# Side-chain swaps in a nanobody against a viral thioredoxin-like protein

The target, a viral thioredoxin-like fold domain-containing protein: MKLATASWCVNCTPVKKYIEKHKLNIELLDIDKDMDEARKAGVRSIPALILEGKVSHIGAEQIINYLEEK

The starting nanobody: QVQLQESGGGLVQAGGSLRLTCALSERNSGLAVLGWFRQPPGKEREFVASLNWKSGTAHYTDSVKGRFTISRDNAENTLYLQMNSLKTEDTAVYYCAAIVVIDTRLQRLRWYWGQGTQVTVSS

Computed backbone of the complex, before any changes:
Amino acid sequence: MKLATASWCVNCTPVKKYIEKHKLNIELLDIDKDMDEARKAGVRSIPALILEGKVSHIGAEQIINYLEEK
Amino acid sequence: QVQLQESGGGLVQAGGSLRLTCALSERNSGLAVLGWFRQPPGKEREFVASLNWKSGTAHYTDSVKGRFTISRDNAENTLYLQMNSLKTEDTAVYYCAAIVVIDTRLQRLRWYWGQGTQVTVSS
Repeated sequence: MKLATASWCVNCTPVKKYIEKHKLNIELLDIDKDMDEARKAGVRSIPALILEGKVSHIGAEQIINYLEEK
Repeated sequence: QVQLQESGGGLVQAGGSLRLTCALSERNSGLAVLGWFRQPPGKEREFVASLNWKSGTAHYTDSVKGRFTISRDNAENTLYLQMNSLKTEDTAVYYCAAIVVIDTRLQRLRWYWGQGTQVTVSS
């Protein structure tokens, strides 16, 4: 499970804070560094949650709601 | 719309150098990340280097670290790839790519690609 994000991503901040607060084991996929992986996963917005190499959820609200249900 | 045009490719002997240029058609406030990709003969396109447009922070694939340098010219709206100590395995079509934020509220992204420039490294 990865979070597609960037240092310049304002809307990513709530998700990053949620992950940190709850100590979730979610790897960050930085689109600045990992451009090709982001392209292959179909990232077209950030933040985006990636499950099994593909975007599954987009936007902070949808992602946090998903993470809360786990 | 952002259009990307690569130039500077050619034939060079191993150990030599080339400088690739990517001209962007317009200055775009949503421009976030630029990169160089390459497609070696008979292989899939692979990542080479990226540059955060605003900060200037660069990332490189391991096989080019120390040999290639990605940079930009703010005044000319241009991305460069300086390729030193070239090897035959660097032979590929090199593509410029850009990620543009097209909706800052939703942080939607659009990918743009150039047409490619051929780099051939002979032994």

The site on the target combined loop residues (Ser7, Trp8, Ile31 to Lys33, Val43 to Ile46), helical residues (Asn11, Met35, Asp36, Arg39) and the strand residue Asp30. The nanobody approached it with all three CDRs and part of its framework. Numbering is sequential along each chain rather than by an antibody scheme, and every swap is in the binder. All structures and outcomes here were computed, and none was measured.

## 1. Ala32Arg/Gln107Met/Trp111Asp

This variant was predicted to bind about as well as the start, which remained the current lead. Arg32 in CDR1 still touched target Trp8, and Met107 in CDR3 kept the glutamine's contacts. Also in CDR3, Asp111 gave up the tryptophan's contacts with target Met35, Ala38 and Val43 but formed a salt bridge with target Arg39, so gains and losses may have cancelled.

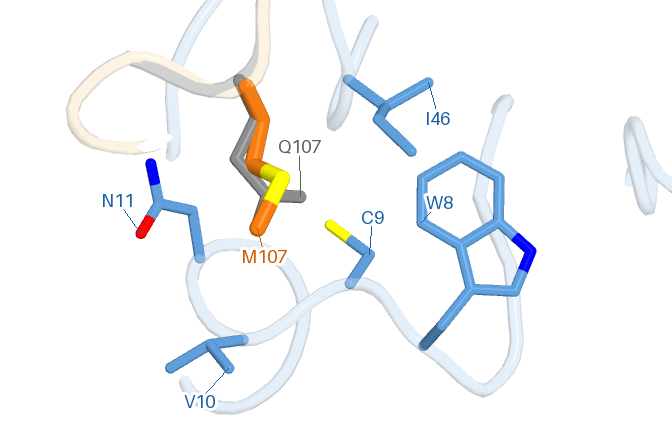
Gln107Met beside target Trp8, Cys9, Asn11 and Ile46, with the old side chain gray, the new one orange and target residues blue. Each close-up shows one of several predicted models, with close polar atoms joined by dashes; a bond that most other predictions lack is treated as absent in the text.

## 2. Trp111Asp

Alone, Trp111Asp was predicted to be harmful and was dropped. The tryptophan had lain against target Met35, Ala38 and Arg39 and hydrogen-bonded to the Val43 backbone. The aspartate only grazed Arg39, with no salt bridge to offset the lost packing.

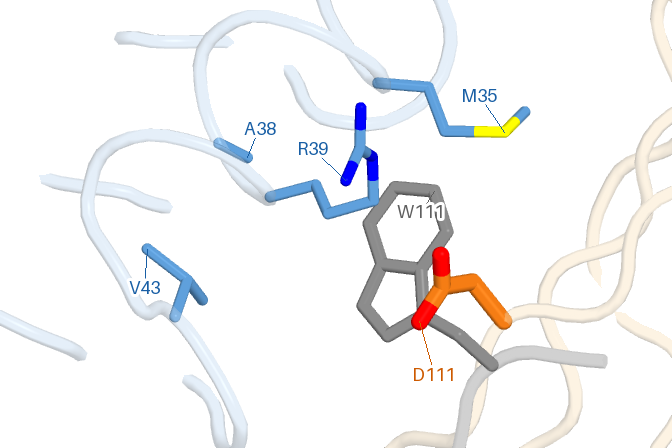
Trp111Asp with target Met35, Ala38, Arg39 and Val43.

## 3. Ser50Tyr

Ser50Tyr was predicted to bind better and became the current lead. The CDR2 serine had offered a hydrogen bond to the backbone of target Asp32. Tyrosine also bonded to Asp32 and laid its ring against that residue and Lys33, probably gaining from the added surface. Elsewhere, binder Arg45 formed a salt bridge with target Asp36, while binder Asn52 lost its bond to Asp32.

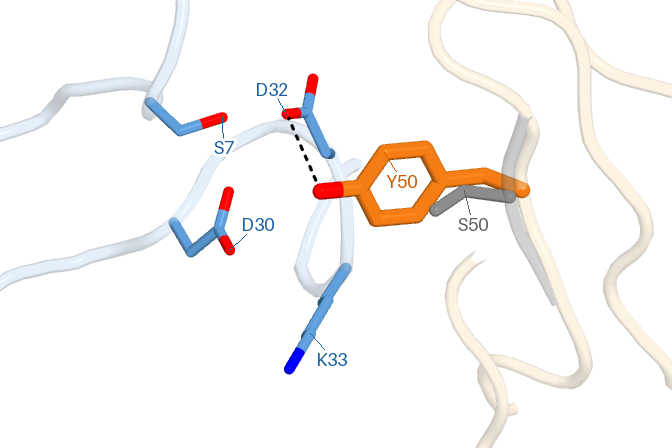
Ser50Tyr near target Asp30, Asp32 and Lys33, with the old binder laid onto the new pose.

## 4. Ala32Arg/Leu109Phe

Predicted affinity was essentially unchanged, and the pair was not kept. Arg32 touched target Trp8 as alanine had. In CDR3, Phe109 preserved the leucine's contacts, including the backbone hydrogen bond to target Arg44, and also reached Ile31 and Val43. The wider coverage brought no evident net gain.

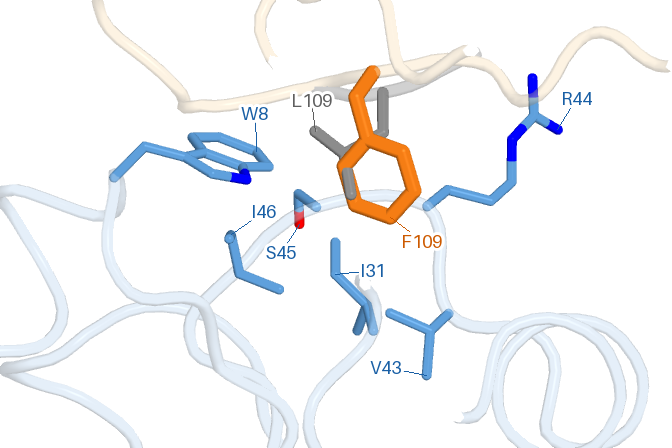
Leu109Phe among target Trp8, Ile31 and Val43 to Ile46.

## 5. Ala97Phe

Ala97Phe was predicted to bind far worse than the current lead. The alanine, at the base of CDR3, had sat against target Met35. The variant could not be placed reliably on the target, perhaps because there was no room for a ring.

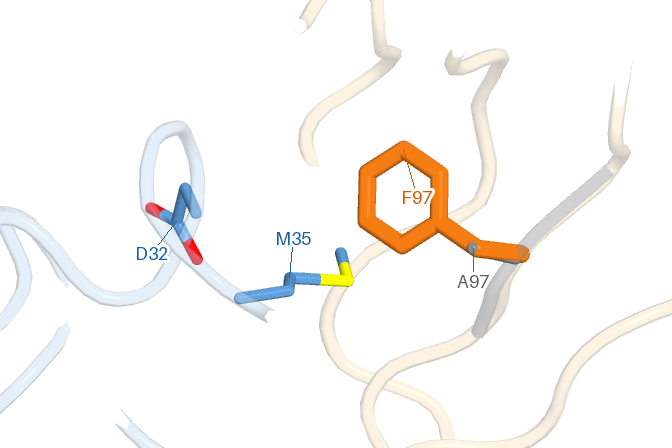
Ala97Phe near target Asp32 and Met35, with the variant laid onto the earlier design's pose.

## 6. Gln107Val/Trp111Asp

Predicted affinity was much lower for this pair. Gln107 had contacted target Asn11 and Ile46, and Trp111 had covered the patch around target Met35. With both shortened, no dependable binding mode emerged. Two weakened anchors are a plausible cause, though the valine's share is unknown.

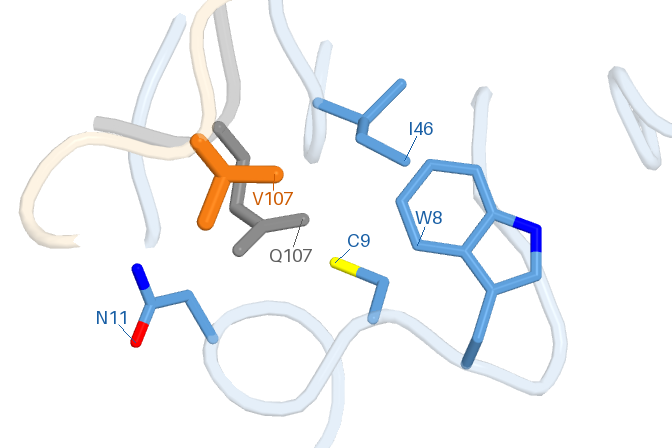
Gln107Val with target Trp8, Cys9, Asn11 and Ile46.

## 7. Tyr50Ser/Leu106Thr/Trp111Asp

These swaps together were predicted to be very harmful. Position 106 in CDR3 stayed at the fringe of the interface, and Asp111 formed a salt bridge with target Arg39. That apparently could not make up for losing both aromatic rings, one against target Asp32 and Lys33, the other against Ile31 and Met35.

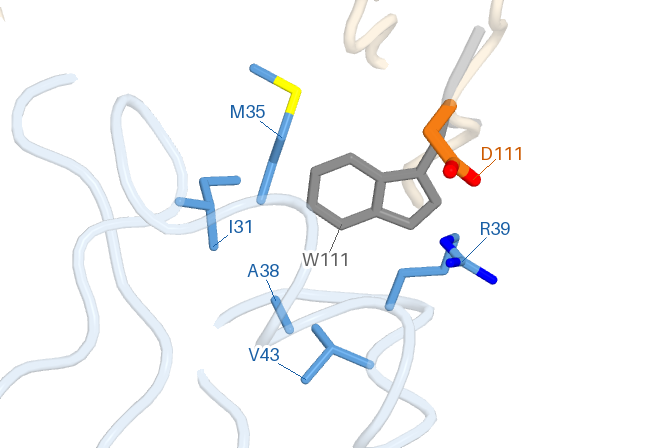
Trp111Asp with target Ile31, Met35, Ala38, Arg39 and Val43.

## 8. Ile99Leu/Arg110Glu/Trp111Met

This variant was predicted to bind much worse. Glu110 removed a positive charge that had sat near target Arg44, which should in principle help. However, the other swaps altered two CDR3 side chains that both touched target Ile31 and Met35. The modelled pose was too uncertain to assign a cause.

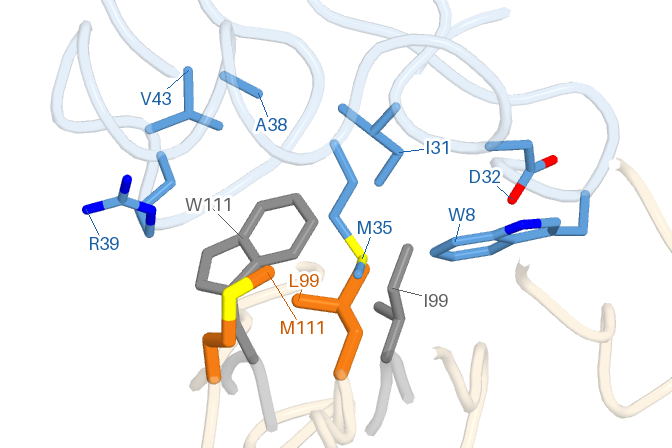
Trp111Met and Ile99Leu near target Trp8, Ile31, Met35 and Arg39.

## 9. Ala32Pro

Predicted affinity was lower with Ala32Pro, and the current lead stood. Proline touched target Trp8 just as alanine did, so the contacts did not explain the loss. Its constrained backbone may have suited CDR1 poorly.

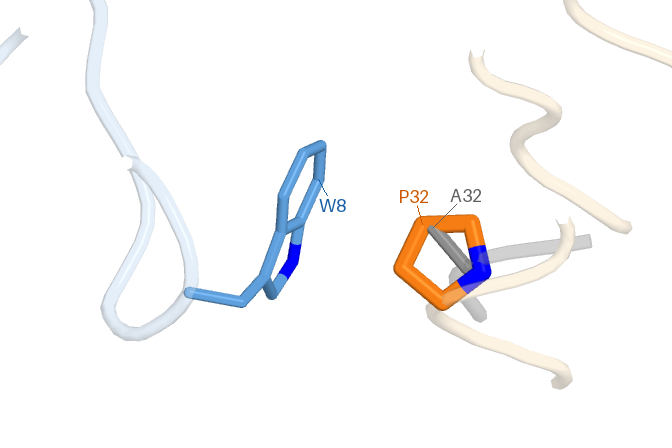
Ala32Pro beside target Trp8.

## 10. Ile99Val

Ile99Val was predicted to be harmful. Valine met the same target residues as isoleucine, namely Trp8, Ile31 and Met35, while binder Leu109 lost touch with target Ser45. Being one carbon smaller, valine probably filled this hydrophobic patch less snugly.

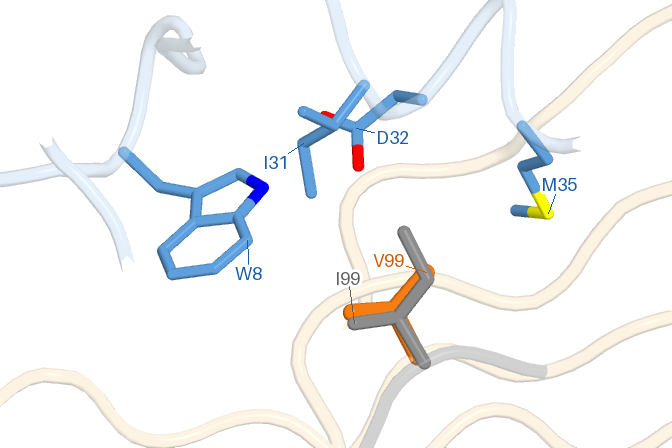
Ile99Val with target Trp8, Ile31, Asp32 and Met35.

## 11. Ala32Trp/Gln107Ser/Leu109Ala

The prediction was for far worse binding, and no credible complex was obtained. Gln107 and Leu109 had lain along the target's Arg44 to Ile46 loop, pairing with its backbone. Trimming both may have removed the support for that pairing, although the bulky Trp32 next to target Trp8 could also have contributed.

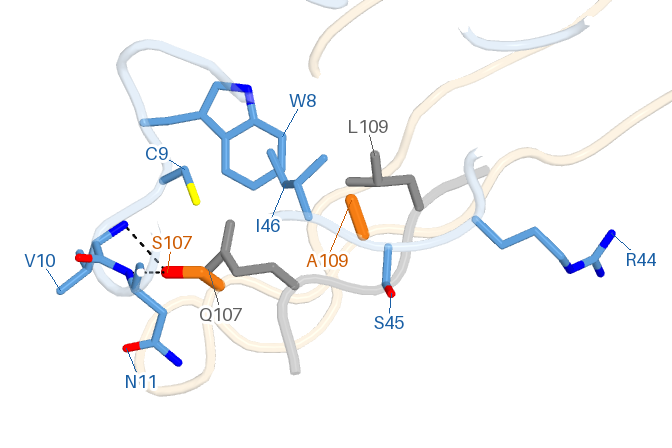
Gln107Ser and Leu109Ala near target Trp8, Asn11 and Arg44 to Ile46.

## 12. Leu106Thr/Gln107Met

This pair was predicted to be helpful and became the current lead. Thr106 remained as peripheral as the leucine. Met107 kept the contact with target Asn11 and the backbone pairing with Ile46, and added Trp8. A flexible, nonpolar chain should suit the space between Trp8 and Ile46, but neither swap was tested alone.

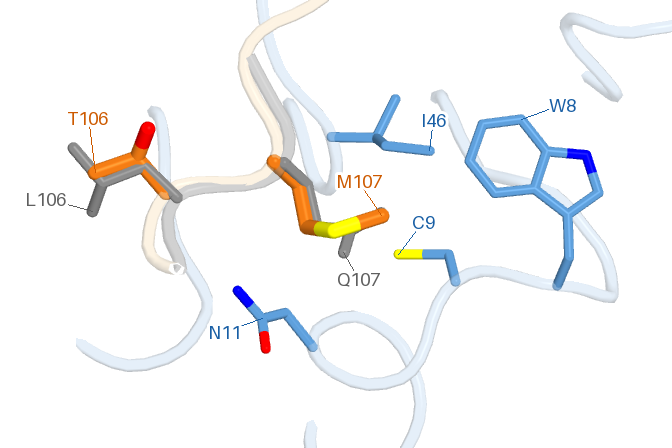
Gln107Met and Leu106Thr with target Trp8, Cys9, Asn11 and Ile46.

## 13. Ala32Arg/Leu109Phe/Trp111Asp

Predicted affinity was higher, making this variant the current lead. Arg32 stayed against target Trp8. Phe109 exchanged the leucine's contact with target Ile46 for Ile31, Val43, Arg44 and Ser45, and Asp111 formed a salt bridge with Arg39. Binder Tyr50 lost its hydrogen bond but stayed against target Asp32 and Lys33.

Trp111 had also covered target Ile31 and Val43, so the phenylalanine may have taken over part of its job, letting position 111 trade bulk for charge. That would fit variants 2 and 4, where these swaps brought no gain when split up, though on earlier leads.

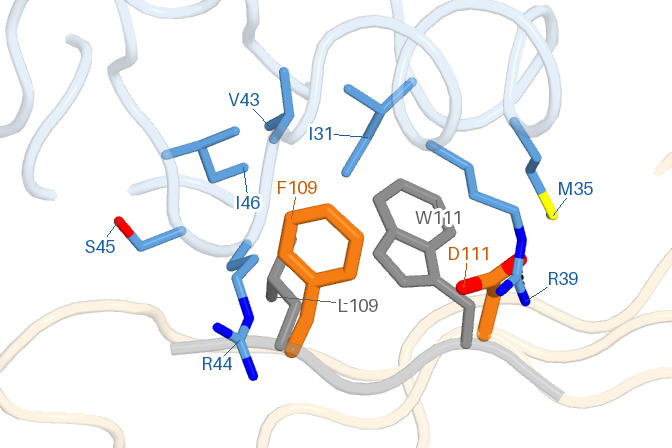
Leu109Phe and Trp111Asp with target Ile31, Met35, Arg39 and Val43 to Ile46.

## 14. Ile99His/Met107Phe

This variant was predicted to bind far worse, and its position on the target was unresolved. Histidine brought a polar ring to the hydrophobic patch at target Trp8, Ile31 and Met35, while phenylalanine replaced a pliable chain beside Trp8 and Ile46. Either could have spoiled the fit.

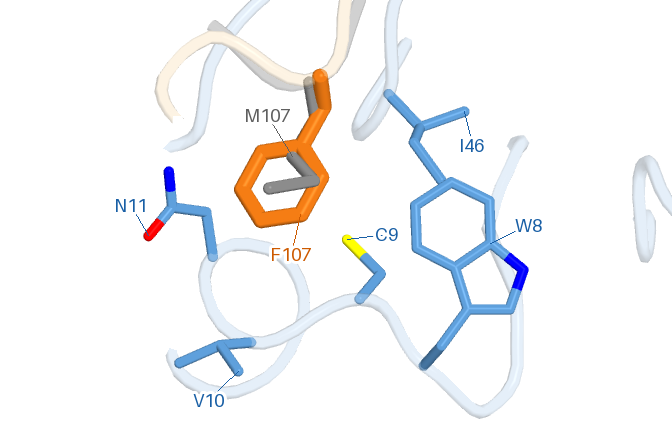
Met107Phe near target Trp8, Cys9, Asn11 and Ile46.

## 15. Tyr50Arg/Ile99Leu

Predicted affinity fell sharply with this pair. Arg50 kept the tyrosine's contacts and added salt bridges to target Asp30 and Asp32, while Leu99 kept the isoleucine's and added Asp32. The contacts alone did not account for the drop. The cost of burying a charge, or leucine's different branching, might.

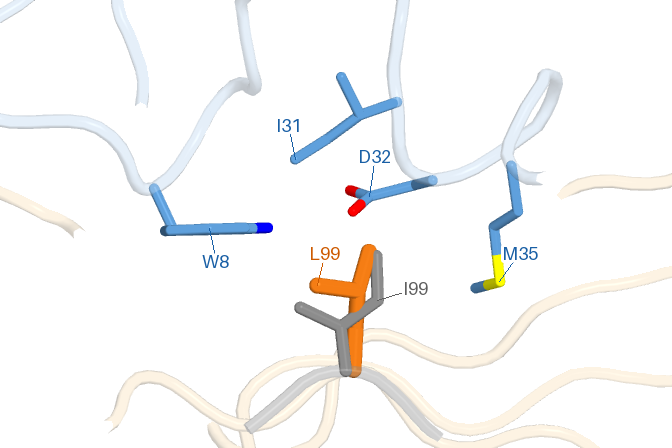
Ile99Leu with target Trp8, Ile31, Asp32 and Met35.

## 16. Tyr50Gln/Val101Thr/Arg105Ser

The three swaps were predicted to be harmful together. Gln50 hydrogen-bonded to the backbone of target Ile31, Asp32 and Met35, and in CDR3, Ser105 preserved the backbone bond to target Asn11. However, Thr101 only brushed target Trp8, where valine had rested against it, and binder Arg45 lost its salt bridge with target Asp36. The new hydrogen bonds seemingly did not repay those losses.

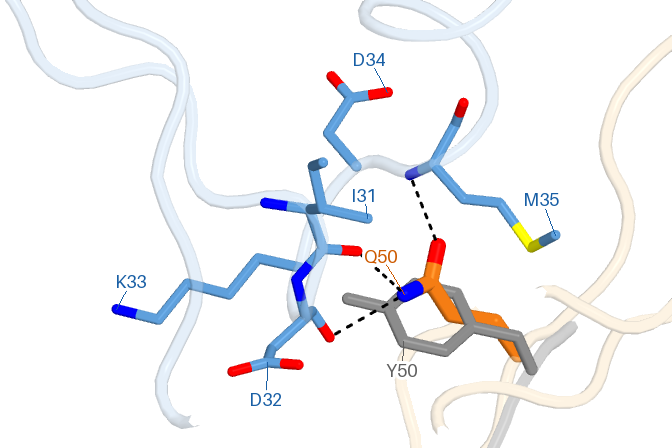
Tyr50Gln beside target Ile31 to Met35, with the old binder laid onto the new pose.

## 17. Ile99Phe/Met107Trp/Asp111Glu

Much worse binding was predicted for this variant, which yielded no trustworthy arrangement. Positions 99 and 107 both bordered target Trp8, so two large rings may have overcrowded it. Whether the longer Glu111 could still pair with target Arg39 remained unknown.

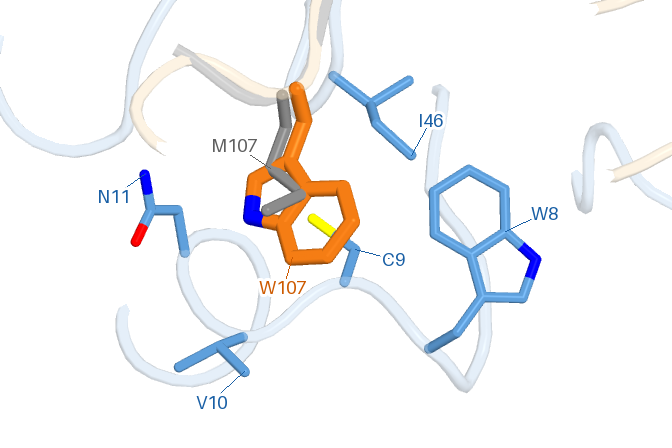
Met107Trp near target Trp8, Cys9, Asn11 and Ile46.

## 18. Tyr50Arg/Ala97Ser/Asp111Thr

This combination was predicted to be strongly harmful. Arg50 again formed salt bridges with target Asp30 and Asp32, but sat close to the positive Lys33. Ser97 put a hydroxyl against the nonpolar target Met35, and Thr111 lost the salt bridge with target Arg39. Each was a possible cost.

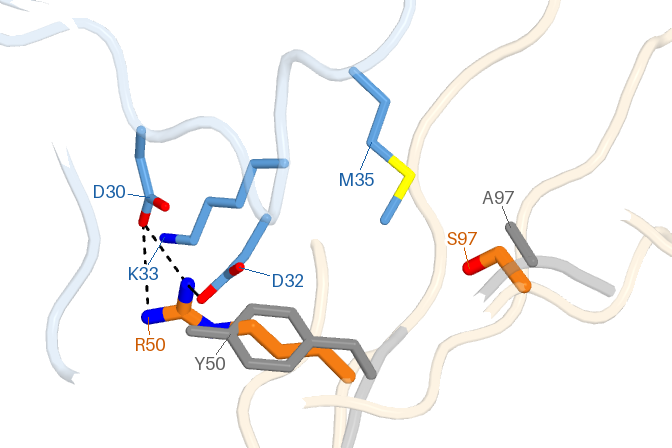
Tyr50Arg and Ala97Ser with target Asp30, Asp32, Lys33 and Met35.

## 19. Arg32Thr/Arg108Gln

The pair was predicted to be harmless but no better, so the current lead stayed. Thr32 still touched target Trp8. In CDR3, Gln108 kept the contact with target Ser45 and removed a like charge near Arg44, which suggests that this repulsion had mattered little.

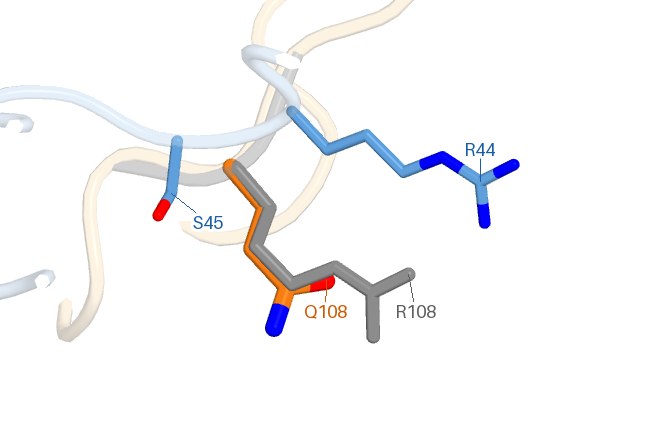
Arg108Gln with target Arg44 and Ser45.

## The final design

The best design overall came from variant 13: QVQLQESGGGLVQAGGSLRLTCALSERNSGLRVLGWFRQPPGKEREFVAYLNWKSGTAHYTDSVKGRFTISRDNAENTLYLQMNSLKTEDTAVYYCAAIVVIDTRTMRFRDYWGQGTQVTVSS

It carried Ala32Arg/Ser50Tyr/Leu106Thr/Gln107Met/Leu109Phe/Trp111Asp and was predicted to bind far better than the start, with a confidently modelled interface.

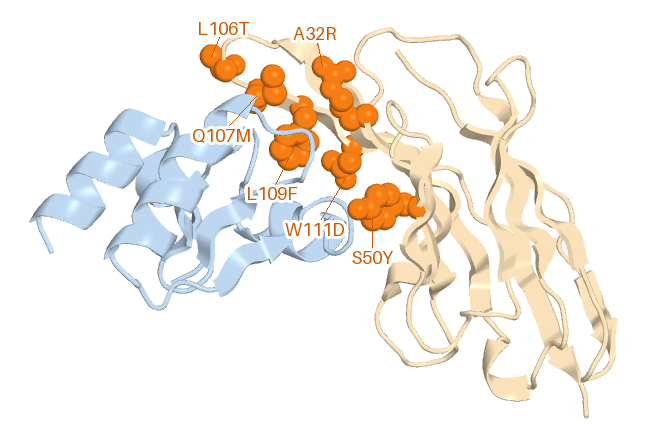
The whole final complex, with the target pale blue, the binder pale orange and side chains that differ from the start as orange spheres.

## What this target wants from a binder

The predictions favored a close nonpolar fit over target Trp8, Ile31 and Met35, supplied by binder Ala97, Ile99 and Val101. Every variant that changed Ile99 was predicted to bind worse, although only valine was tried alone. Along the target's Arg44 to Ile46 loop, they favored backbone pairing from binder positions 107 and 109, with a flexible methionine at the first and a sizeable hydrophobic side chain at the second.

Against target Asp32 and Lys33, tyrosine was preferred at binder position 50, the only swap predicted to help by itself. At position 111, the predictions favored either tryptophan for packing or aspartate paired with target Arg39, the latter giving a gain only in the design that also held Phe109. Binder position 32 tolerated alanine, arginine or threonine beside target Trp8.

The predictions argued against a ring at position 97, proline at 32 and valine at 99. Less directly, since other swaps came with them, they disfavored rings at 99 or 107, short side chains at 107 or 109, and replacing Tyr50 to gain hydrogen bonds or salt bridges.